Client: My target is a response regulator from Bacteroidota: MQKHILIIDDNKDLLTMLTAMLKTRGYQVSVSETAEAILDRVKEVKPDLIMMDMLLSGADGRDVCRLIKGDEAIAAIPLLMLSAYPQAVDDCLAAGADGFVEKPFDMKVLLSKLSSLHG

My starting design is a 69-residue minibinder: MDKEKWKKDLIKAKKKSKKQIKGYKKLLSGEGAKYLSEPEKEQLNFLIFQLESDVKKIERVIKEIDKEQ

Co-folded model of the target and the binder:
């Protein structure tokens, strides 16, 4: 069964690269370059897992995570936070994130984490 | 939100990322590069790409914090 990942990151080049790499591994991938109207976007896409950068232009990914986890219709979707700021792990988990990956990451590490979250 | 603490942490993260970029680029351009497999080169390039992307984001966020002061 093909799992569907939604990637939220305002870096267009990174989105393109991750999309290609994840599709090669059998994932369906959708992307969002912004956190604007993200609850509606998640409800439209209905992903099996959300992968979100903590550092978003115009938004703190921890706050976006709280919004997603506070919406009963989509709160159950596993959410993996990505950050170059490792001291944020506790804050991301407190915001409701189901996992955390420090950047830069090995693709093997990312794939292992994704597999464990979507089970 | 303590933006001054966040800015200090971001500056530290940027310095670490730039040091890592330099190190990985040296591995790709040095004499030892001929012993790297294509998958190993691809992995190093991916690490560099992530780090360069993060440096750009960090610089942007620091500018946003500075404008609010």
């Amino acid at each position: 069964m093909q799992k569907h990942i939604l990637i939220i990151d305002d870096n267009k080049d990174l989105l393109t690269m991750l999309t290609a790499m994840l599709k090669t591994r059998g994932y369906q991938v959708s992307v969002s370059e912004t956190a604007e109207a993200i609850l509606d976007r998640v409800k439209e896409v209905k992903p099996d897992l959300i992968m979100m950068d903590m550092l978003l232009s115009g938004a703190d990914g921890r706050d976006v995570c709280r919004l997603i986890k506070g919406d009963e219709a989509i709160a159950a979707i596993p959410l993996l936070m990505l950050s170059a700021y490792p001291q944020a792990v506790d804050d991301c988990l407190a915001a409701g994130a189901d996992g955390f990956v420090e950047k830069p990451f090995d693709m093997k590490v990312l794939l292992s984490k994704l597999s464990s979250l979507h089970g | 939100m303590d933006k001054e603490k966040w800015k200090k942490d971001l500056i530290k993260a940027k310095k670490k990322s730039k040091k890592q970029i330099k190190g990985y680029k040296k591995l790709l351009s040095g004499e030892g590069a001929k012993y790297l497999s294509e998958p190993e080169k691809e992995q190093l390039n991916f690490l560099i790409f992530q780090l360069e992307s993060d440096v750009k984001k960090i610089e942007r966020v620091i500018k946003e914090i500075d404008k609010e002061q």

Where do they meet?

Consultant: The binder's third helix crosses the target's acidic cluster (Asp9, Asp10, Asp53), nearby Lys103, and a hydrophobic patch including Met17, Met21, Pro104 and Phe105. Its first helix meets target Leu55 and Tyr85. All structures and outcomes here are computed predictions, unconfirmed by experiment. Each binder variant is built on and compared with the best design so far, the reference.

Client: Is the variant with Asp9→Gln, Gln43→Val, Leu51→His and Lys57→Met an improvement or a regression in binding?

Consultant: A large predicted regression, with no reliable placement on the target. Binder Lys57 forms salt bridges with target Asp9, Asp10 and Asp53, which uncharged methionine cannot do. That is a plausible cause, though the other mutations may contribute.

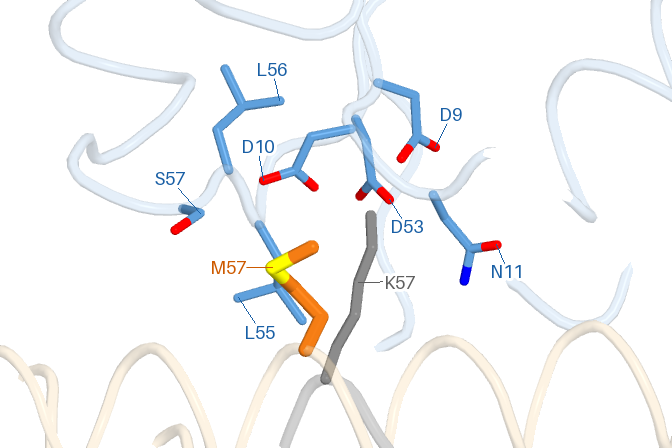
Lys57→Met near target Asp9, Asp10 and Asp53, with the old side chain gray, the new one orange and target residues blue. Here and below, any dashes link polar atoms that lie close in one sampled model; the text goes by what most predictions agree on, which may be fewer bonds.

Client: Do Gln43→Lys and Asp54→Glu make the association less stable?

Consultant: No, it is predicted to become more stable, and this becomes the reference. Binder position 43 trades a hydrogen bond to target Asp106 for a salt bridge, while the longer Glu54 retains the bridge to target Lys103. Either mutation could supply the gain.

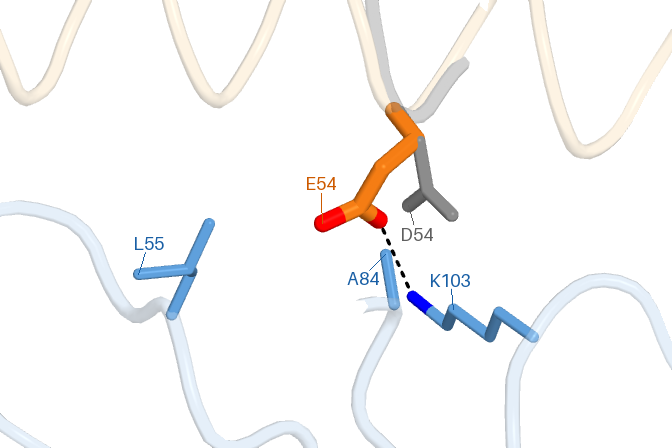
Asp54→Glu beside target Leu55, Ala84 and Lys103.

Client: Would Met1→Lys and Glu64→Arg make the binder better?

Consultant: Probably not; it looks unchanged, so the reference stays. The binder's first residue loses contact with target Asp60, and Arg64 only grazes target Ser57 and Gly58, where glutamate hydrogen-bonds to Ser57. These contacts seem dispensable.

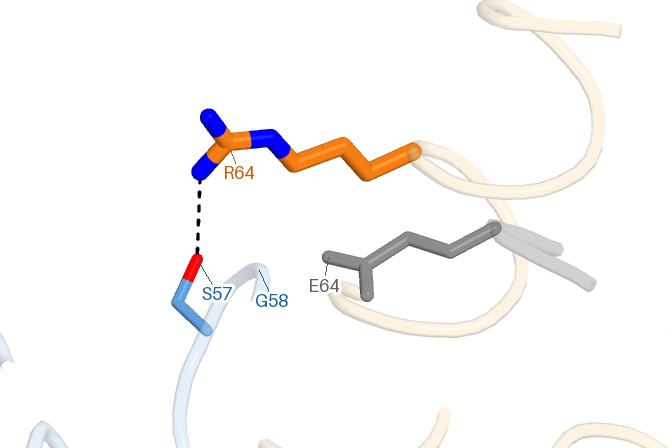
Glu64→Arg beside target Ser57 and Gly58.

Client: Do Lys43→Phe and Phe46→Tyr improve binding or set it back?

Consultant: They set predicted binding back. Binder Phe43 still touches target Asp106 but cannot pair with its charge. Phe46 nestles against target Met17, Met21, Phe105 and Met107, whereas tyrosine keeps only Met17, perhaps because its hydroxyl suits this greasy patch poorly. Binder Ser53 also loses its hydrogen bond to target Asn11.

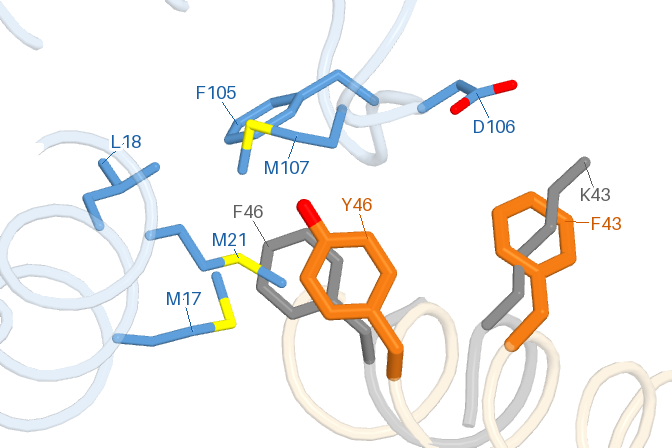
Phe46→Tyr and Lys43→Phe with target Met17, Met21, Phe105 and Asp106.

Client: Do Ala13→Glu, Lys16→Arg, Phe46→Tyr and Leu51→Val destabilize the complex?

Consultant: Yes, it is expected to be less stable, and its arrangement becomes uncertain. In the reference, binder Ala13 rests on target Tyr85 and binder Leu51 on target Pro104. Disturbing these could add to any cost of Tyr46.

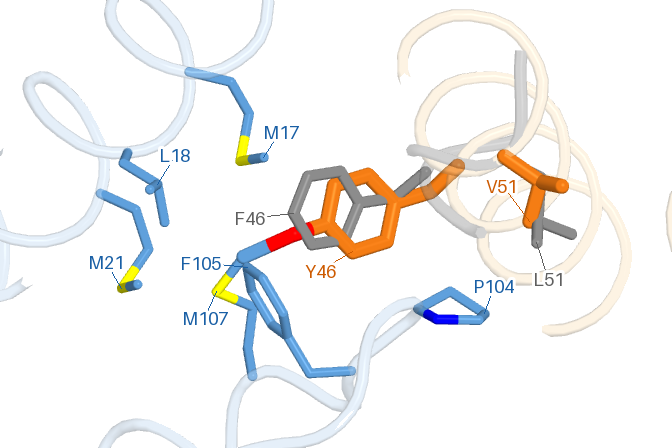
Phe46→Tyr and Leu51→Val with target Met17, Met21, Pro104 and Phe105.

Client: Would Trp6→His and Ser53→Asn help?

Consultant: Probably not; the variant looks on par and is not kept. Binder His6 preserves the hydrogen bond to target Tyr85 but gives up tryptophan's packing against target Leu55 and Asp60. Binder Asn53 touches target Asn11 without serine's hydrogen bond. The contacts don't explain why these losses are tolerated.

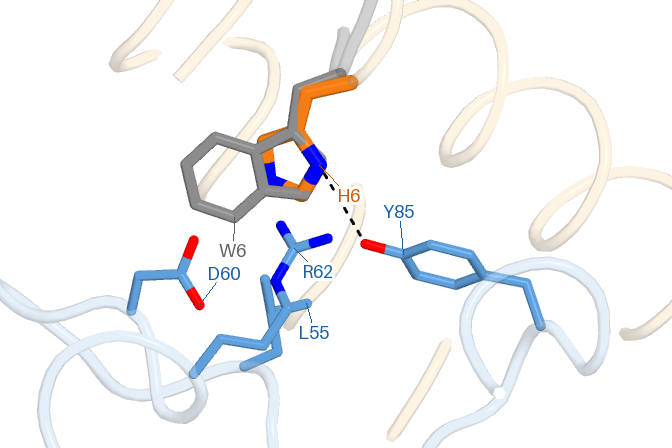
Trp6→His among target Leu55, Asp60 and Tyr85.

Client: For binding, are Leu51→Arg and Arg60→Trp a step forward or back?

Consultant: A long step back in the prediction, with no dependable pose. The pair puts a charge where leucine covers target Pro104 and removes binder Arg60's salt bridge to target Asp10. Either could be costly.

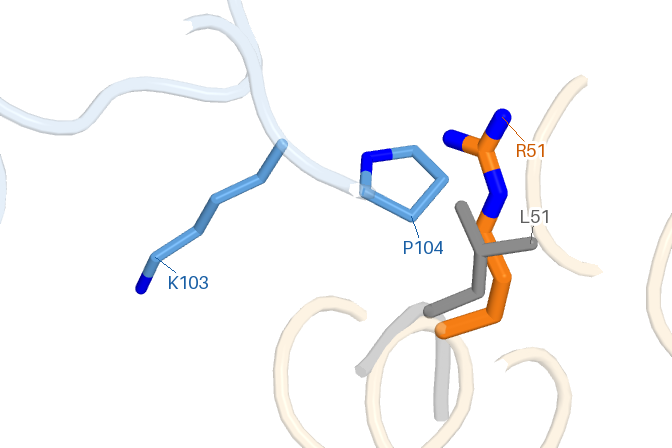
Leu51→Arg beside target Lys103 and Pro104.

Client: Is the association less stable with Phe46→His and Lys57→Gln?

Consultant: Yes, it is predicted to be far less stable, and the new contacts cannot be trusted. Histidine is more polar than the phenylalanine lying on the target's methionines, and glutamine offers the acidic cluster no positive charge, so both regions probably suffer.

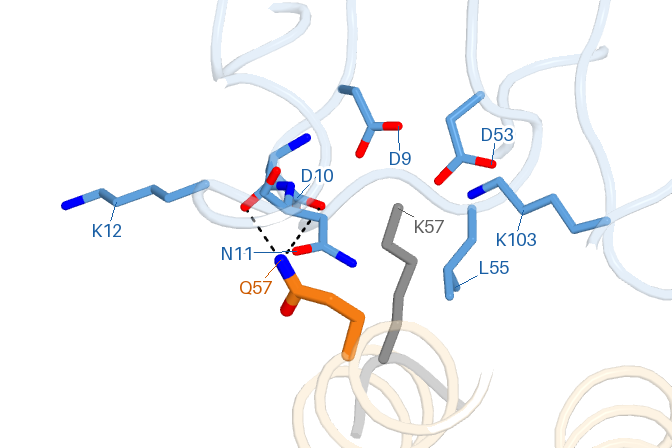
Lys57→Gln near target Asp9, Asp10 and Asp53.

Client: Would Phe49→Lys and Ser53→Tyr give a better binder?

Consultant: Probably not; it looks worse. Binder Lys49 gains a salt bridge to target Asp13, and Tyr53 hydrogen-bonds to target Asp10. However, position 49 leaves target Leu14 and Met17, binder Phe46 shifts off target Met21 and Phe105, and binder Lys57 loses its bridge to target Asp9. The new polar contacts apparently fail to compensate.

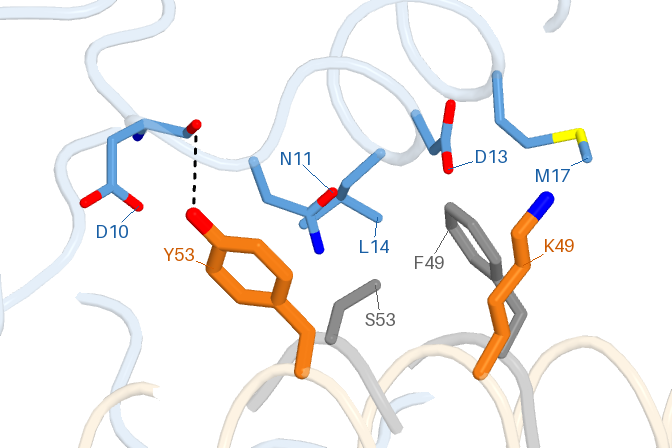
Phe49→Lys and Ser53→Tyr with target Asp10, Asn11, Asp13, Leu14 and Met17.

Client: Is Leu10→Gly with Leu51→Phe an improvement or a regression?

Consultant: A predicted regression, without a clear docking position. Glycine removes the side chain that lies against target Leu55 and Tyr85, and it tends to loosen helices. Phenylalanine may also fit target Pro104 less well than leucine.

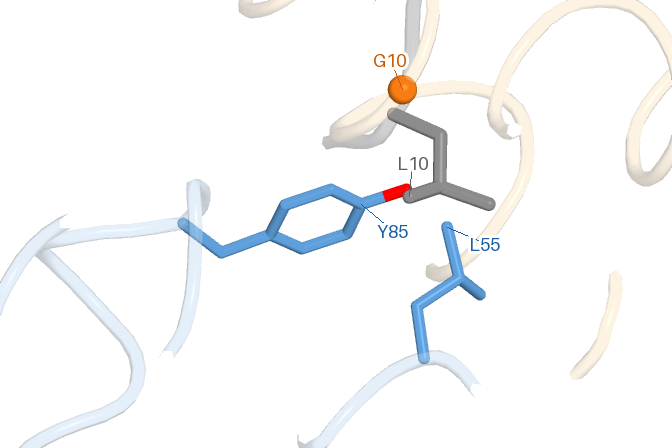
Leu10→Gly beside target Leu55 and Tyr85.

Client: Do Ala13→Val and Ser53→Asp weaken the association?

Consultant: No, the modelled association strengthens, and both join the reference. Binder Val13 reaches target Ala84 as well as Tyr85, and binder Trp6 gains packing with target Met54 and Tyr85. Binder Asp53 keeps the hydrogen bond to target Asn11 but sits near the like charges of target Asp9 and Asp53. Better packing may outweigh both that repulsion and the lost bridge from binder Lys16 to target Glu102.

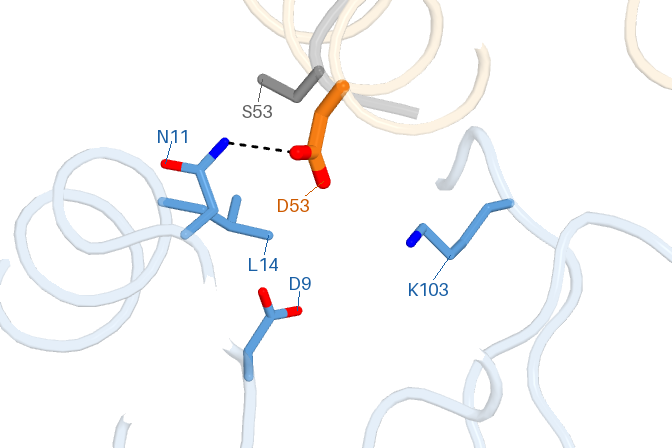
Ser53→Asp among target Asp9, Asn11, Leu14 and Lys103.

Client: Would Leu51→Tyr and Arg60→Glu make the binder better?

Consultant: Probably not; it looks much worse. Binder Tyr51 still contacts target Pro104, but Glu60 replaces a salt bridge to target Asp10 with a like-charge encounter, and binder Phe46 loses target Met21. The charge reversal is a likely contributor, though it is not isolated.

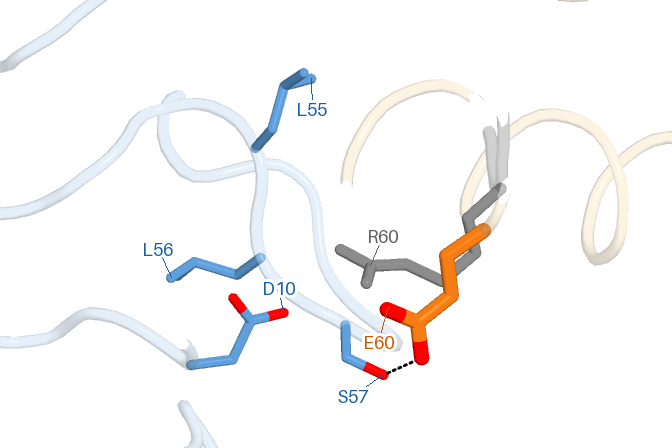
Arg60→Glu near target Asp10 and Ser57.

Client: Does binding improve or regress with Met1→Gln, Asp2→Ser, Lys5→Glu and Val61→Arg?

Consultant: It is predicted to improve, and all four carry forward. Binder Gln1 hydrogen-bonds to target Tyr85, and the long Arg61 lies against target Leu55, which valine hardly reaches. Binder Ser2 and Glu5 make no lasting contact. The new contacts may explain the gain, even though binder Lys57 loses its bridge to target Asp10.

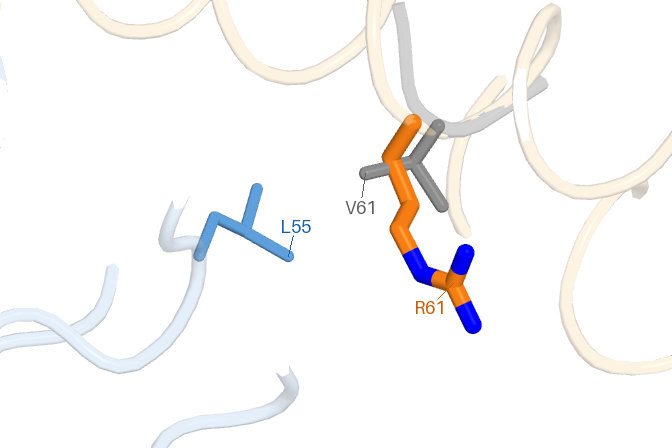
Val61→Arg beside target Leu55.

Client: Do Leu47→Arg, Gln50→Asn, Asp53→Gln and Glu54→Ala make the complex less stable?

Consultant: Yes, its computed stability falls sharply. Binder Ala54 cannot form the bridge to target Lys103, and the shorter Asn50 keeps the backbone hydrogen bond to target Phe105 but loses the packing there. Those losses may outweigh binder Arg47's new bridge to target Asp106. Binder Gln53 still hydrogen-bonds to target Asn11.

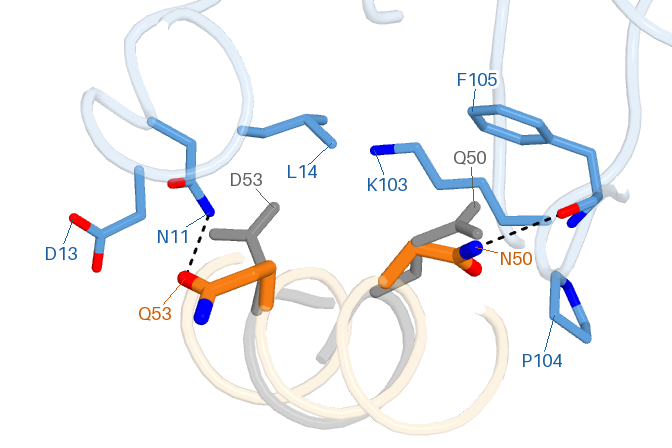
Asp53→Gln and Gln50→Asn with target Asn11, Pro104 and Phe105.

Client: Would the binder benefit from Trp6→Gln, Val13→Trp, Gln50→Phe and Leu51→Val?

Consultant: Probably not; it looks far worse, and no credible complex emerges. Binder Trp6's broad contact with target Met54, Leu55 and Tyr85 is presumably reduced, while Trp13 may crowd target Ala84. Phenylalanine also lacks glutamine's amide for bonding to the target backbone. The effects cannot be separated.

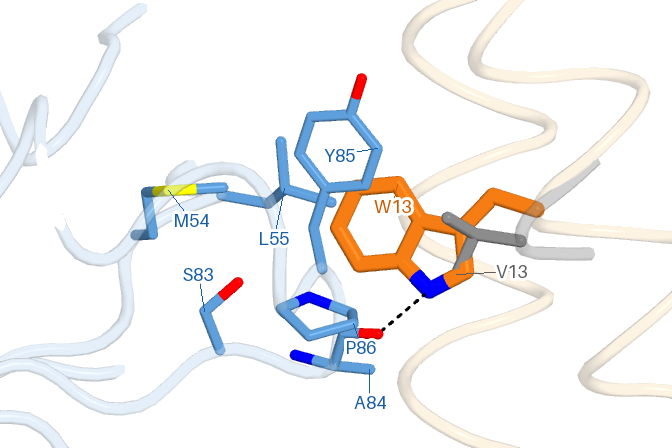
Val13→Trp near target Ala84 and Tyr85.

Client: Are Gln50→Val and Lys57→Tyr an improvement or a regression?

Consultant: A large predicted regression, with the binder's position unresolved. Valine's side chain cannot hydrogen-bond to the backbone of target Phe105, and tyrosine cannot replace lysine's salt bridges to target Asp9 and Asp53. Both losses probably matter.

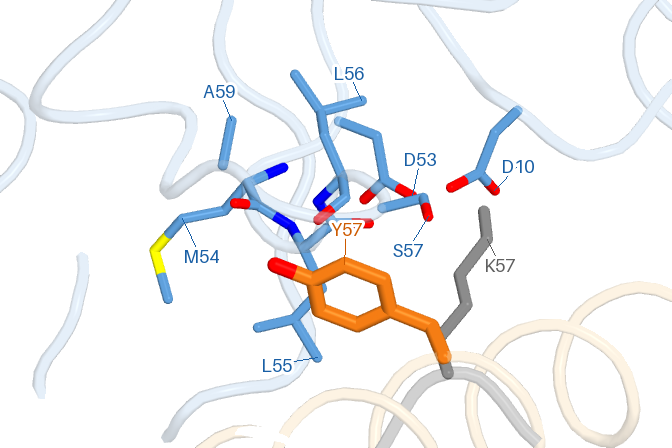
Lys57→Tyr, laid onto the earlier design's pose, near target Asp10, Asp53 and Leu55.

Client: Which design comes out best overall?

Consultant: The one combining Met1→Gln, Asp2→Ser, Lys5→Glu, Ala13→Val, Gln43→Lys, Ser53→Asp, Asp54→Glu and Val61→Arg. Its interface is confidently modelled, and it is predicted to bind far better than the starting design: QSKEEWKKDLIKVKKKSKKQIKGYKKLLSGEGAKYLSEPEKEKLNFLIFQLEDEVKKIERRIKEIDKEQ

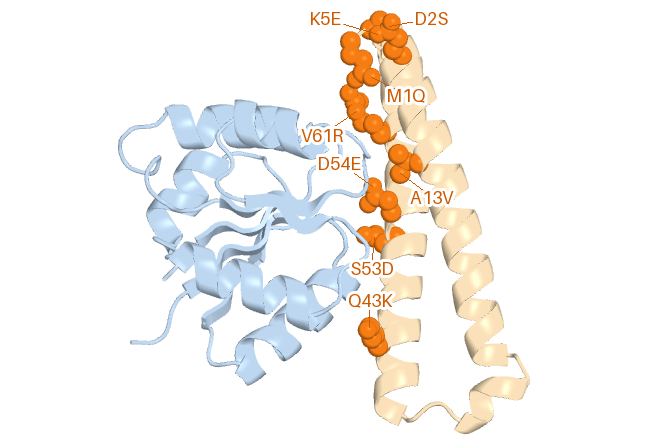
The final complex, with the target pale blue, the binder pale orange and side chains that differ from the start as orange spheres.

Client: What does this target want from a binder?

Consultant: The predictions favor nonpolar side chains on its hydrophobic patch: binder Phe46 and Phe49 around target Met17, and binder Leu47 and Leu51 on target Pro104. Alongside them, Gln50 supplies an amide for the backbone of target Phe105. They also favor complementary charges, with binder Lys57 and Arg60 facing the acidic cluster and Glu54 facing target Lys103. Around target Leu55, Ala84 and Tyr85, the best design packs binder Trp6, Leu10, Val13 and Arg61, while binder positions 1, 6, 53 and 64 tolerate some variation.

Because the mutations come in groups, individual roles remain inferences. Still, every variant replacing binder Phe46, Gln50, Leu51 or Lys57 fares worse. The predictions argue against changing those, removing the positive charge at binder position 60, or trading hydrophobic packing for an extra salt bridge.